Substitutions in a minibinder against a Streptomyces GreA/GreB domain-containing protein

A tyrosine is the only aromatic residue in the target site, a helical surface otherwise made largely of aliphatic, amide and charged side chains. The target is a transcription elongation factor GreA/GreB N-terminal domain-containing protein from Streptomyces, possibly a single domain of it, and the binder is a helical minibinder of 92 residues. All structures and binding outcomes described here are computed, not measured.

Target sequence: MSEGLVLKVQQLEQIWADVESKLDQRRRDEVGDYIAKAKQALKDGNEPAGYSAADRGLTVLKTARV

Starting binder: NEDEGLSPEERALKSRLAKLFILLDVIDPFGKVTQLVRRSGGDPRLRELARRIRAIIGRILAIINNPDVPNSEAEALKAEAEAIAAEAEALA

Folding the sequences together gives this model.
């Protein structure tokens, strides 16, 4: 189990919860899907897939704040 | 600058979000160093460097909800973590 990936998903969820009212529905759903993929990868022990999914979710959040 | 016209609540949220993004940037080098520790079979020098980055994560978390702490303090903590990660890579 990767402590770093667990922390990354936890903080990504916090940002998502903080901004959900400011995101359009498409972006809310997209980030939620990436978080779910990262959580599934954690459950599967697939660190590369977990980091990839978390990074993609983070990118959506970073671009939406513009 | 985009702070003009923001309510105190909006400024606090903007401060918190900036610090959370900075924290996420620290988590990546933390993960890299913990992987180096595992690959080394638990080298105590690498373990100490990982501990120091984890402590920096805690320090950012301690200021995450405090808009009176400027985001530059979180950026300085991030820079410190990045330097520690570079040291770990040099040892590995």
């Amino acid at each position: 189990m990767s402590e770093g990936l667990v922390l990354k998903v936890q903080q990504l969820e916090q940002i998502w919860a903080d901004v959900e009212s400011k995101l359009d529905q498409r972006r809310r759903d997209e980030v939620g899907d990436y978080i779910a993929k990262a959580k599934q990868a954690l459950k599967d022990g697939n660190e590369p897939a977990g980091y990839s999914a978390a990074d993609r979710g983070l990118t959506v959040l970073k671009t939406a704040r513009v | 600058n985009e702070d003009e016209g923001l309510s105190p609540e909006e400024r606090a949220l903007k401060s918190r979000l900036a610090k959370l993004f900075i924290l996420l940037d620290v988590i990546d080098p933390f993960g890299k160093v913990t992987q180096l520790v595992r690959r080394s079979g638990g080298d105590p020098r690498l373990r100490e460097l990982a501990r120091r980055i984890r402590a920096i994560i805690g320090r950012i978390l301690a200021i995450i909800n405090n808009p009176d702490v400027p985001n530059s303090e979180a950026e300085a903590l991030k820079a410190e973590a990045e330097a520690i990660a570079a040291e770990a890579e040099a040892l590995a």

Each variant is made from and compared with the template, the best design at that point. Residues belong to the binder unless identified as the target's.

(1) Per the model, F21A probably lowers affinity sharply. F21, on the first helix, lies against target I15, L58, L61, K62 and R65, whereas the alanine variant cannot be placed reliably. A methyl group is presumably too small to cover this largely hydrophobic patch.

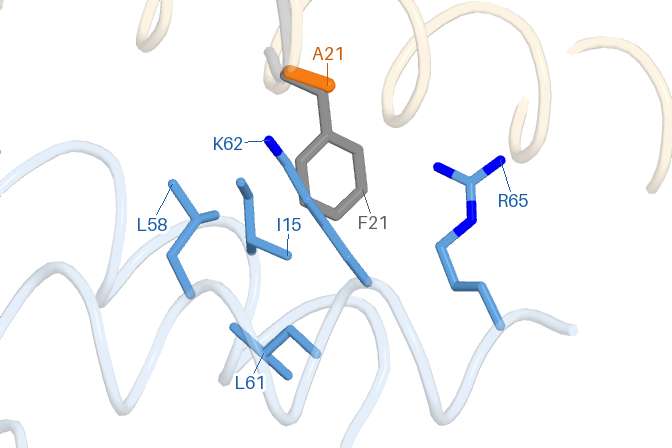
F21A overlaid on the template's pose, with the old side chain gray, the new one orange, and target I15, L58, L61, K62 and R65 blue. In every panel, a dashed line is a polar contact in that particular model; some don't hold up in repeat predictions, and the text doesn't count them.

(2) Binding under L13F+F21Y+I27K is predicted to be severely impaired. In the template, L13 meets target D18, F21 covers the hydrophobic patch, and I27 rests on target G4, L7 and K8. No dependable complex emerges. Burying a hydroxyl or placing lysine beside target K8 could be costly, but neither change is isolated.

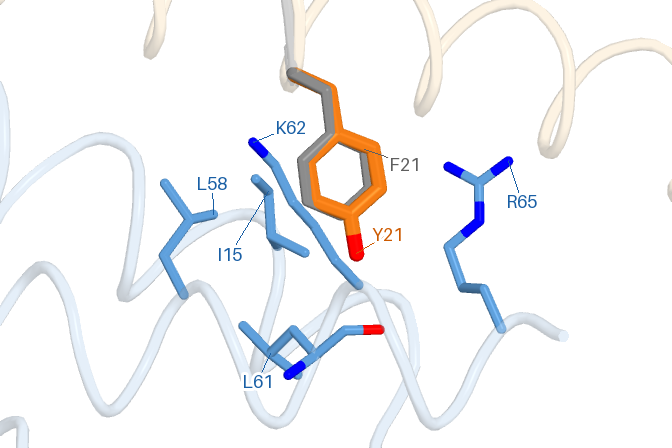
F21Y overlaid on the template's pose, with target I15, L58, L61, K62 and R65.

(3) Variant L61F is annotated as affinity-preserving in the prediction. Binder L61, on the second helix, only grazes target Q11. Phenylalanine reaches target L7 and Q11, and I57 gains contact with target L7. The added packing brings no evident benefit, so the template is unchanged.

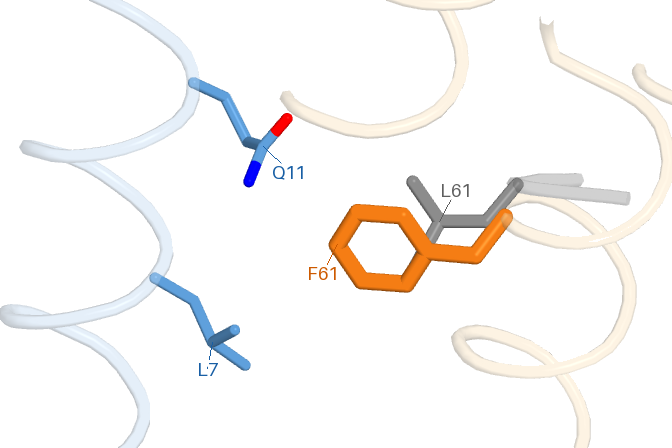
L61F with target L7 and Q11.

(4) The model suggests that R16L+L20F+I27L greatly lowers affinity. Leucine cannot reproduce the salt bridge from R16 to target D18 or its hydrogen bond to target Q14. The other substitutions reshape side chains that fit against target I15 and target G4, L7 and K8. With no reliable pose, their shares remain unknown.

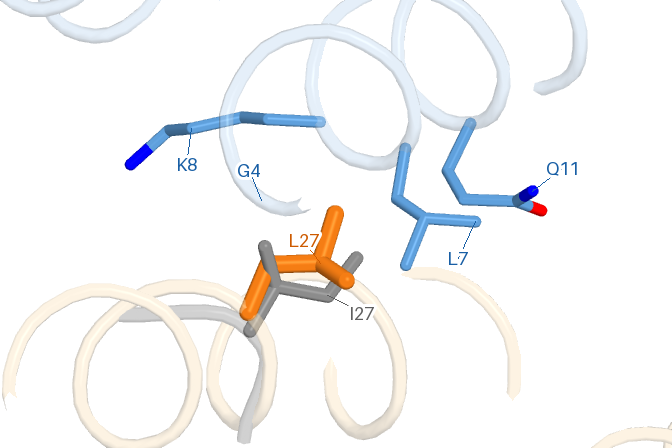
I27L overlaid on the template's pose, with target G4, L7, K8 and Q11.

(5) Computed binding under F21D+I27W+D28Y is strongly impaired. The binder finds no convincing position. In the template's arrangement, D21 would bring charge to the hydrophobic patch, W27 would add bulk near target G4, and Y28 would forfeit the salt bridge to target K8. Any of these could contribute.

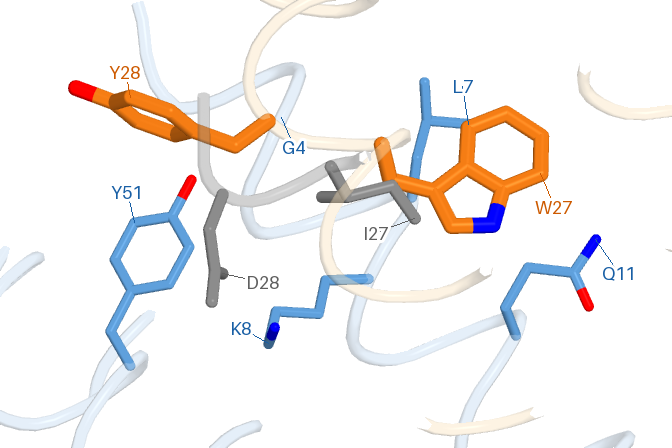
I27W+D28Y with target G4, L7, K8, Q11 and Y51.

(6) Variant L17P+F30S+R54M is predicted to be strongly affinity-lowering. In the template, L17 contacts target I15, D18 and V19, F30 covers target E3, G4 and L7, and R54 pairs with target E3. The variant's placement is uncertain. Proline may distort the first helix, while the other substitutions remove a ring and a complementary charge.

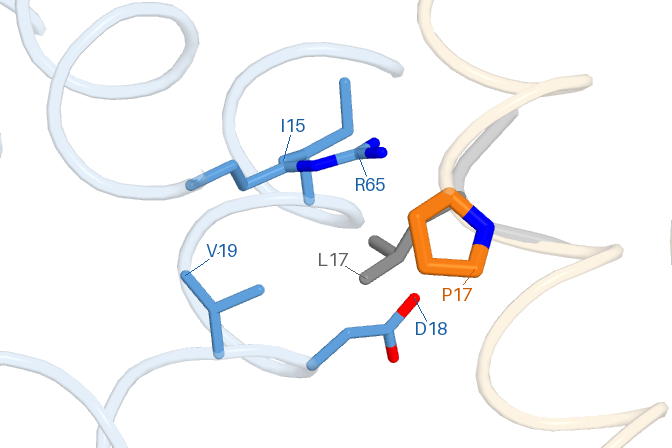
L17P overlaid on the template's pose, with target I15, D18, V19 and R65.

(7) Per the model, L13H+L17R probably causes a large loss of affinity. Both leucines lie against target D18, and L17 also meets target I15 and V19. Arginine might suit the aspartate but is a poor match for those aliphatic neighbours, although there is no trustworthy pose to confirm this.

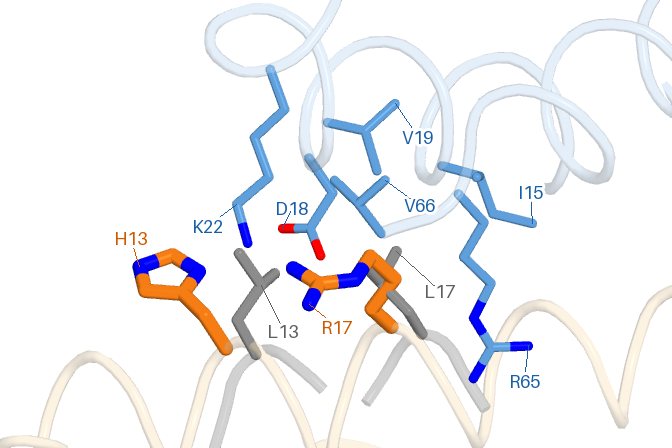
L13H+L17R with target I15, D18, V19, K22, R65 and V66.

(8) Binding under L24H+F30L is expected to be much weaker. L24 sits against target K8, Q11 and L58; histidine hydrogen-bonds to target K8 but gives up target Q11. L30 merely brushes target E3, abandoning the ring's packing, and the salt bridge from R38 to target E47 disappears. The new hydrogen bonding apparently does not offset these losses.

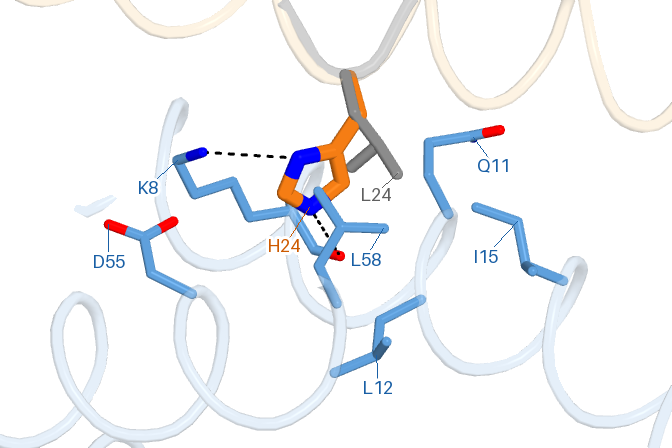
L24H with target K8, Q11, L12, I15, D55 and L58.

(9) Variant L20F+F21V+F30K is annotated by the model as strongly affinity-lowering. It adds bulk beside target I15, shrinks the side chain covering the hydrophobic patch, and replaces the ring over target G4 and L7 with a flexible cation. No reliable complex is available to distinguish these effects.

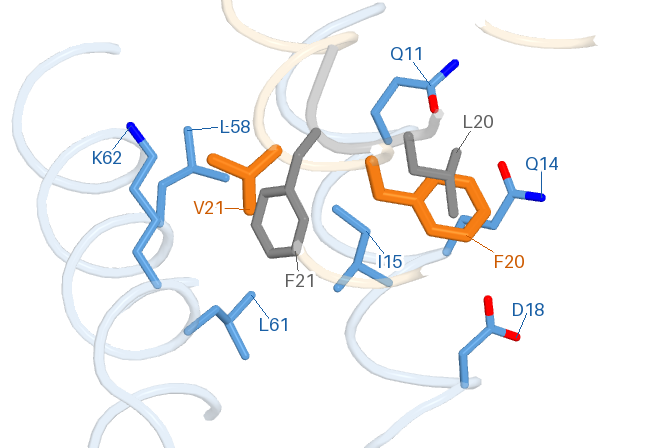
L20F+F21V with target Q11, Q14, I15, D18, L58, L61 and K62.

(10) Per the model, F30Y+G31S probably boosts affinity. Y30 keeps a ring against target E3 and G4 and hydrogen-bonds to that glutamate, though it no longer lies on target L7. Where G31 scarcely reaches target Y51, serine both rests against it and hydrogen-bonds to it. L20 also gains contact with target Q14. Either new hydroxyl may help by supplying a polar partner, and this variant becomes the template.

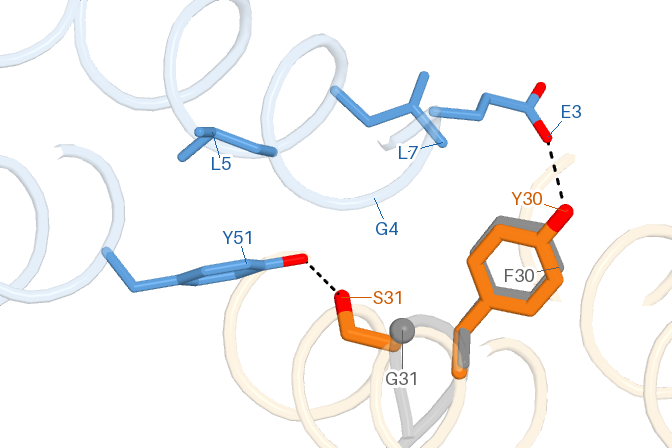
F30Y+G31S with target E3, G4, L5, L7 and Y51.

(11) Predicted binding under F21I+I27L+D28A is severely impaired. The variant lacks the ring over target I15, L58 and K62 and the carboxylate paired with target K8, and it branches differently at position 27. Its pose is unresolved, suggesting that hydrophobic character alone is insufficient across these positions.

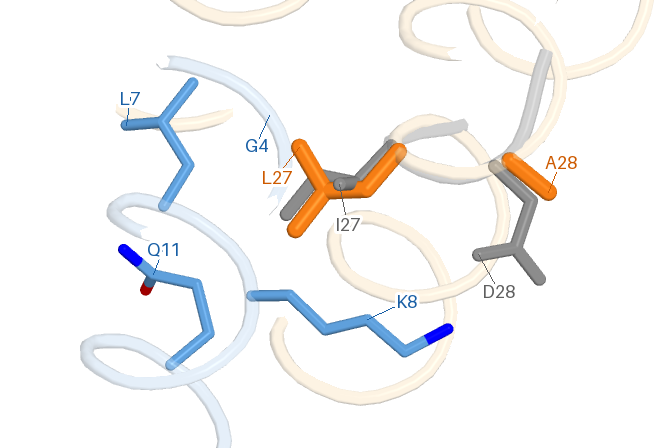
I27L+D28A overlaid on the template's pose, with target G4, L7, K8 and Q11.

(12) Variant L13W+R16Y+L24V is modelled as strongly affinity-lowering. W13 keeps target D18 and extends to target K22. Y16 hydrogen-bonds to target D18 but loses the salt bridge and the bond to target Q14. V24 no longer reaches target K8, L17 leaves target D18, and I27 gains target Q11. The missing charge pair is one plausible cause.

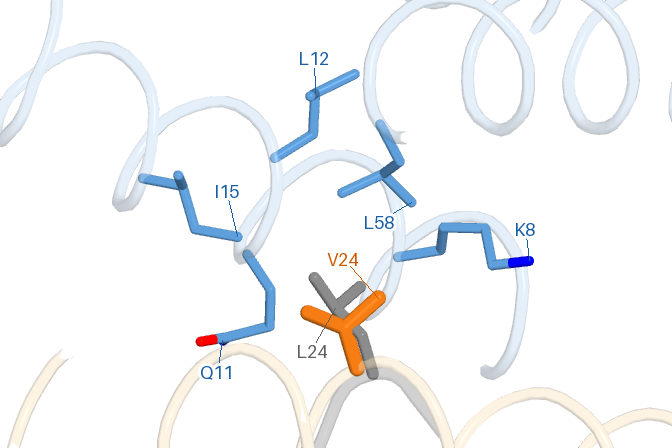
L24V with target K8, Q11, L12, I15 and L58.

(13) The model indicates that L24P+L61F probably lowers affinity greatly. P24 retains only target Q11, while F61 meets target Q14. The L20 backbone gains a hydrogen bond to target Q11, but D25 loses its salt bridge to target K62 and S31 its packing against target Y51. Since L61F alone is neutral on the earlier template, helix disruption by proline is the likelier cause.

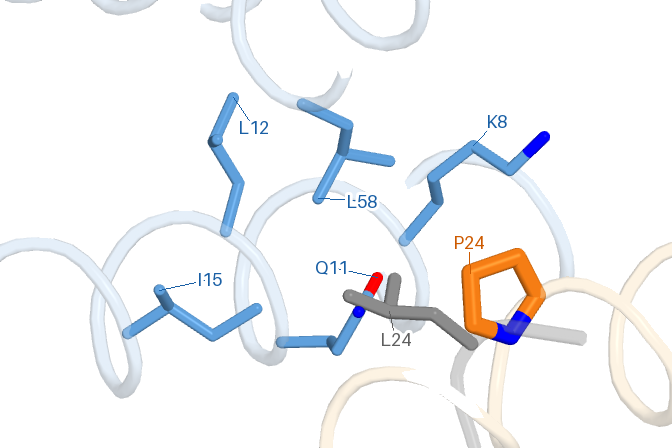
L24P with target K8, Q11, L12, I15 and L58.

(14) Binding under I27E+L61A is computed to be far weaker. No credible pose results. Glutamate could in principle pair with target K8, but it would replace nonpolar packing on target G4 and L7 with a charge. This seems more consequential than trimming binder L61, which hardly meets target Q11, though the effects are not separated.

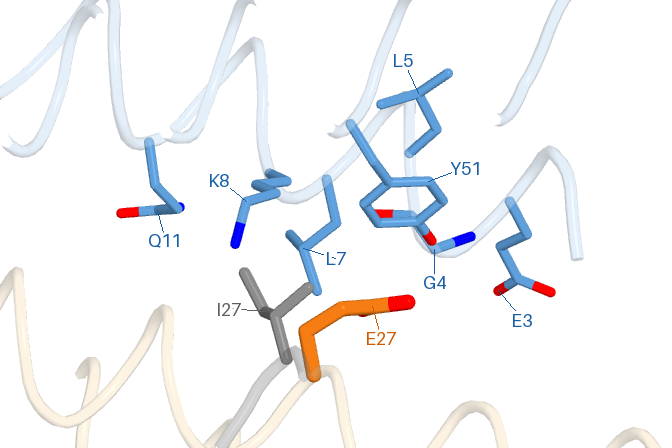
I27E with target E3, G4, L5, L7, K8, Q11 and Y51.

(15) Variant D28E is annotated as strongly affinity-lowering in the prediction. D28 forms a salt bridge with target K8 despite lying near the like-charged target D55. Glutamate holds no stable contact, S31 stops packing against target Y51, and R38 parts from target E47. Charge is conserved, so side-chain length appears to be decisive.

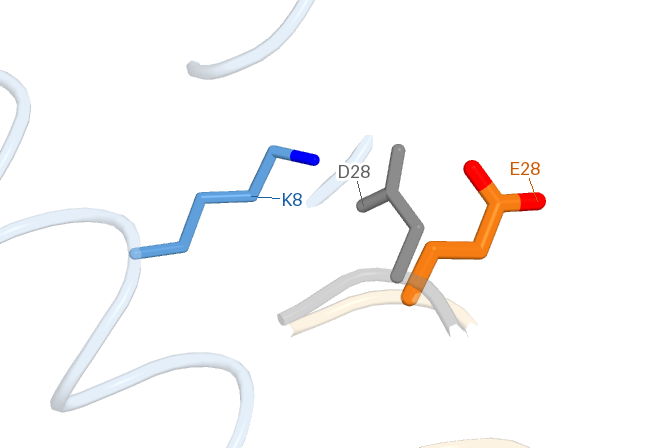
D28E with target K8.

(16) Per the model, R16K+Q35N+R54L probably reduces affinity by a wide margin. K16 keeps the salt bridge to target D18 but not the hydrogen bond to target Q14. N35 loses a marginal contact with target E47, and L54 cannot pair with target E3. L24 gains target I15, but L17 leaves target D18 and R38 leaves target E47. The cumulative loss of polar contacts may be responsible.

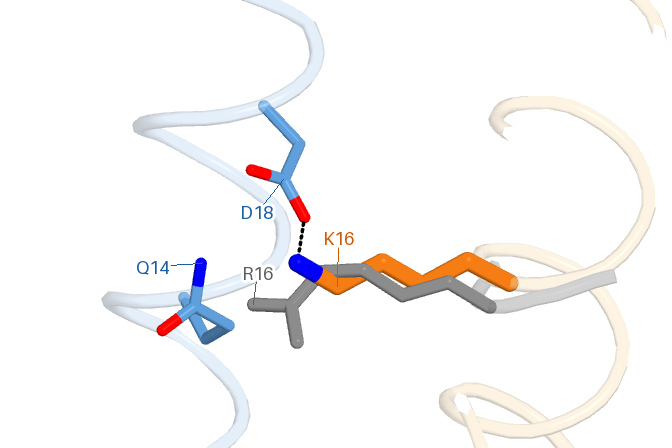
R16K with target Q14 and D18.

(17) Modelled binding under R38E+R54G is severely impaired. The arginines form salt bridges with target E47 and E3, respectively, and neither replacement keeps a steady contact. Positive charge facing these glutamates appears to matter, although glycine may also loosen the second helix.

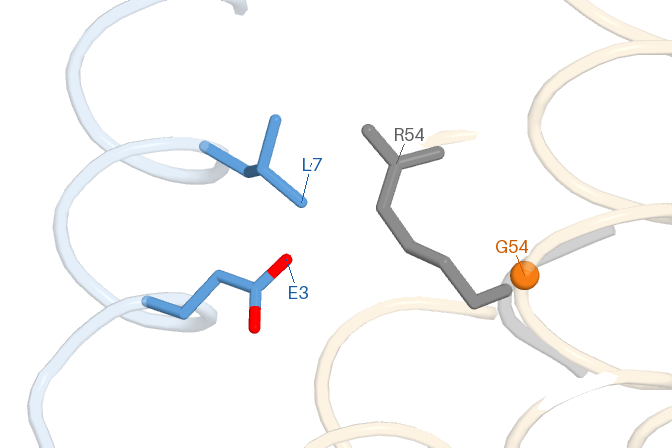
R54G with target E3 and L7.

(18) Variant L24S+L61M+L77Y is predicted to be affinity-enhancing. S24 keeps target L58 but gives up target K8 and Q11, and F21 loses target L58. M61 only skims target L7 and Q11, and position 77, on the third helix, has no stable target contact before or after. The contacts do not explain the gain. All three substitutions pass into the template.

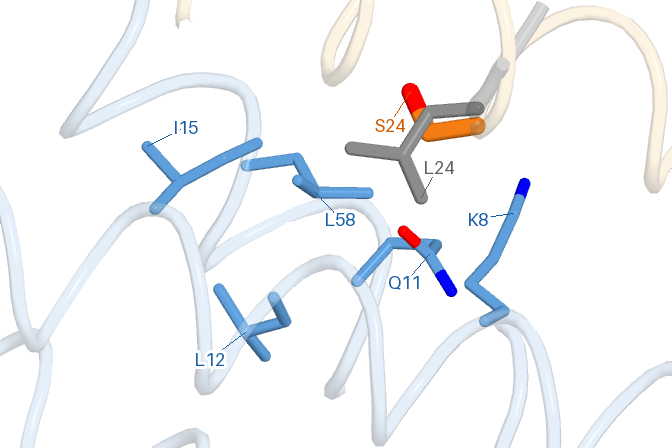
L24S with target K8, Q11, L12, I15 and L58.

(19) Per the model, L20R probably boosts affinity. Arginine preserves the leucine's packing on target Q14 and I15 and adds hydrogen bonds to target Q11 and Q14. F21 regains target L58 as S24 leaves it, and R16 and L17 cease packing against target D18, though the R16 salt bridge remains. An aliphatic stem with a polar tip seems well suited to this border between isoleucine and glutamines. The substitution is retained.

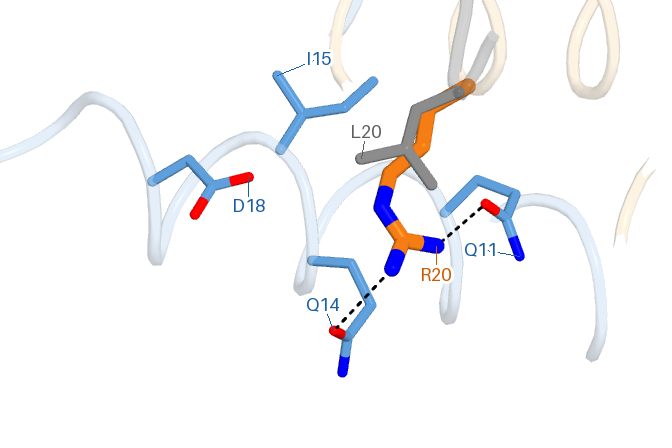
L20R with target Q11, Q14, I15 and D18.

The best design overall is variant 19, which carries L20R+L24S+F30Y+G31S+L61M+L77Y and is predicted to bind far better than the starting binder.

Final binder: NEDEGLSPEERALKSRLAKRFILSDVIDPYSKVTQLVRRSGGDPRLRELARRIRAIIGRIMAIINNPDVPNSEAEAYKAEAEAIAAEAEALA

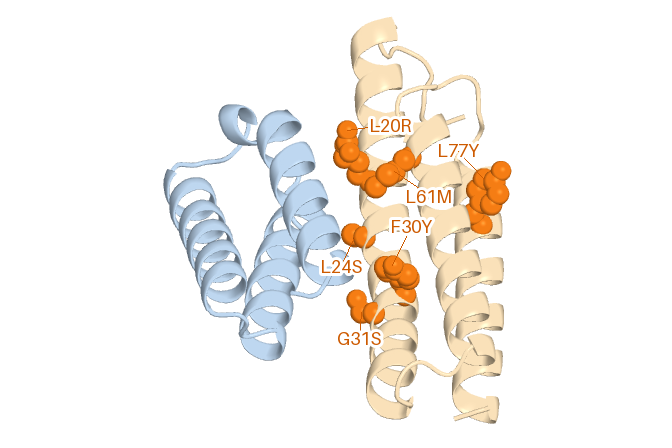
The final complex, with the target pale blue, the binder pale orange, and side chains that differ from the start as orange spheres.

The predictions favor an interface carried mainly by the binder's first helix, with nonpolar anchors among polar partners. Phenylalanine at 21 covers target I15, L58, L61 and K62, leucine at 17 meets target I15 and V19, and isoleucine at 27 fits against target G4, L7 and K8. Every variant altering these anchors fares much worse, although only position 21 is tested alone.

Among polar positions, the clearest predicted preferences are arginine at 20, facing target Q11 and Q14, and the short aspartate at 28, facing target K8. Tyrosine at 30 and serine at 31 are favored as a pair, bonding to target E3 and Y51. Combined substitutions also support keeping arginines at 16, 38 and 54, opposite target D18, E47 and E3. Position 24 can accommodate serine in the combination tested, and position 61 tolerates leucine, phenylalanine or methionine.

The predictions disfavor reducing F21 to alanine or lengthening D28. Less directly, they argue against proline in the first helix, charge at the nonpolar anchors, and removal of the arginines that face the target's acidic residues.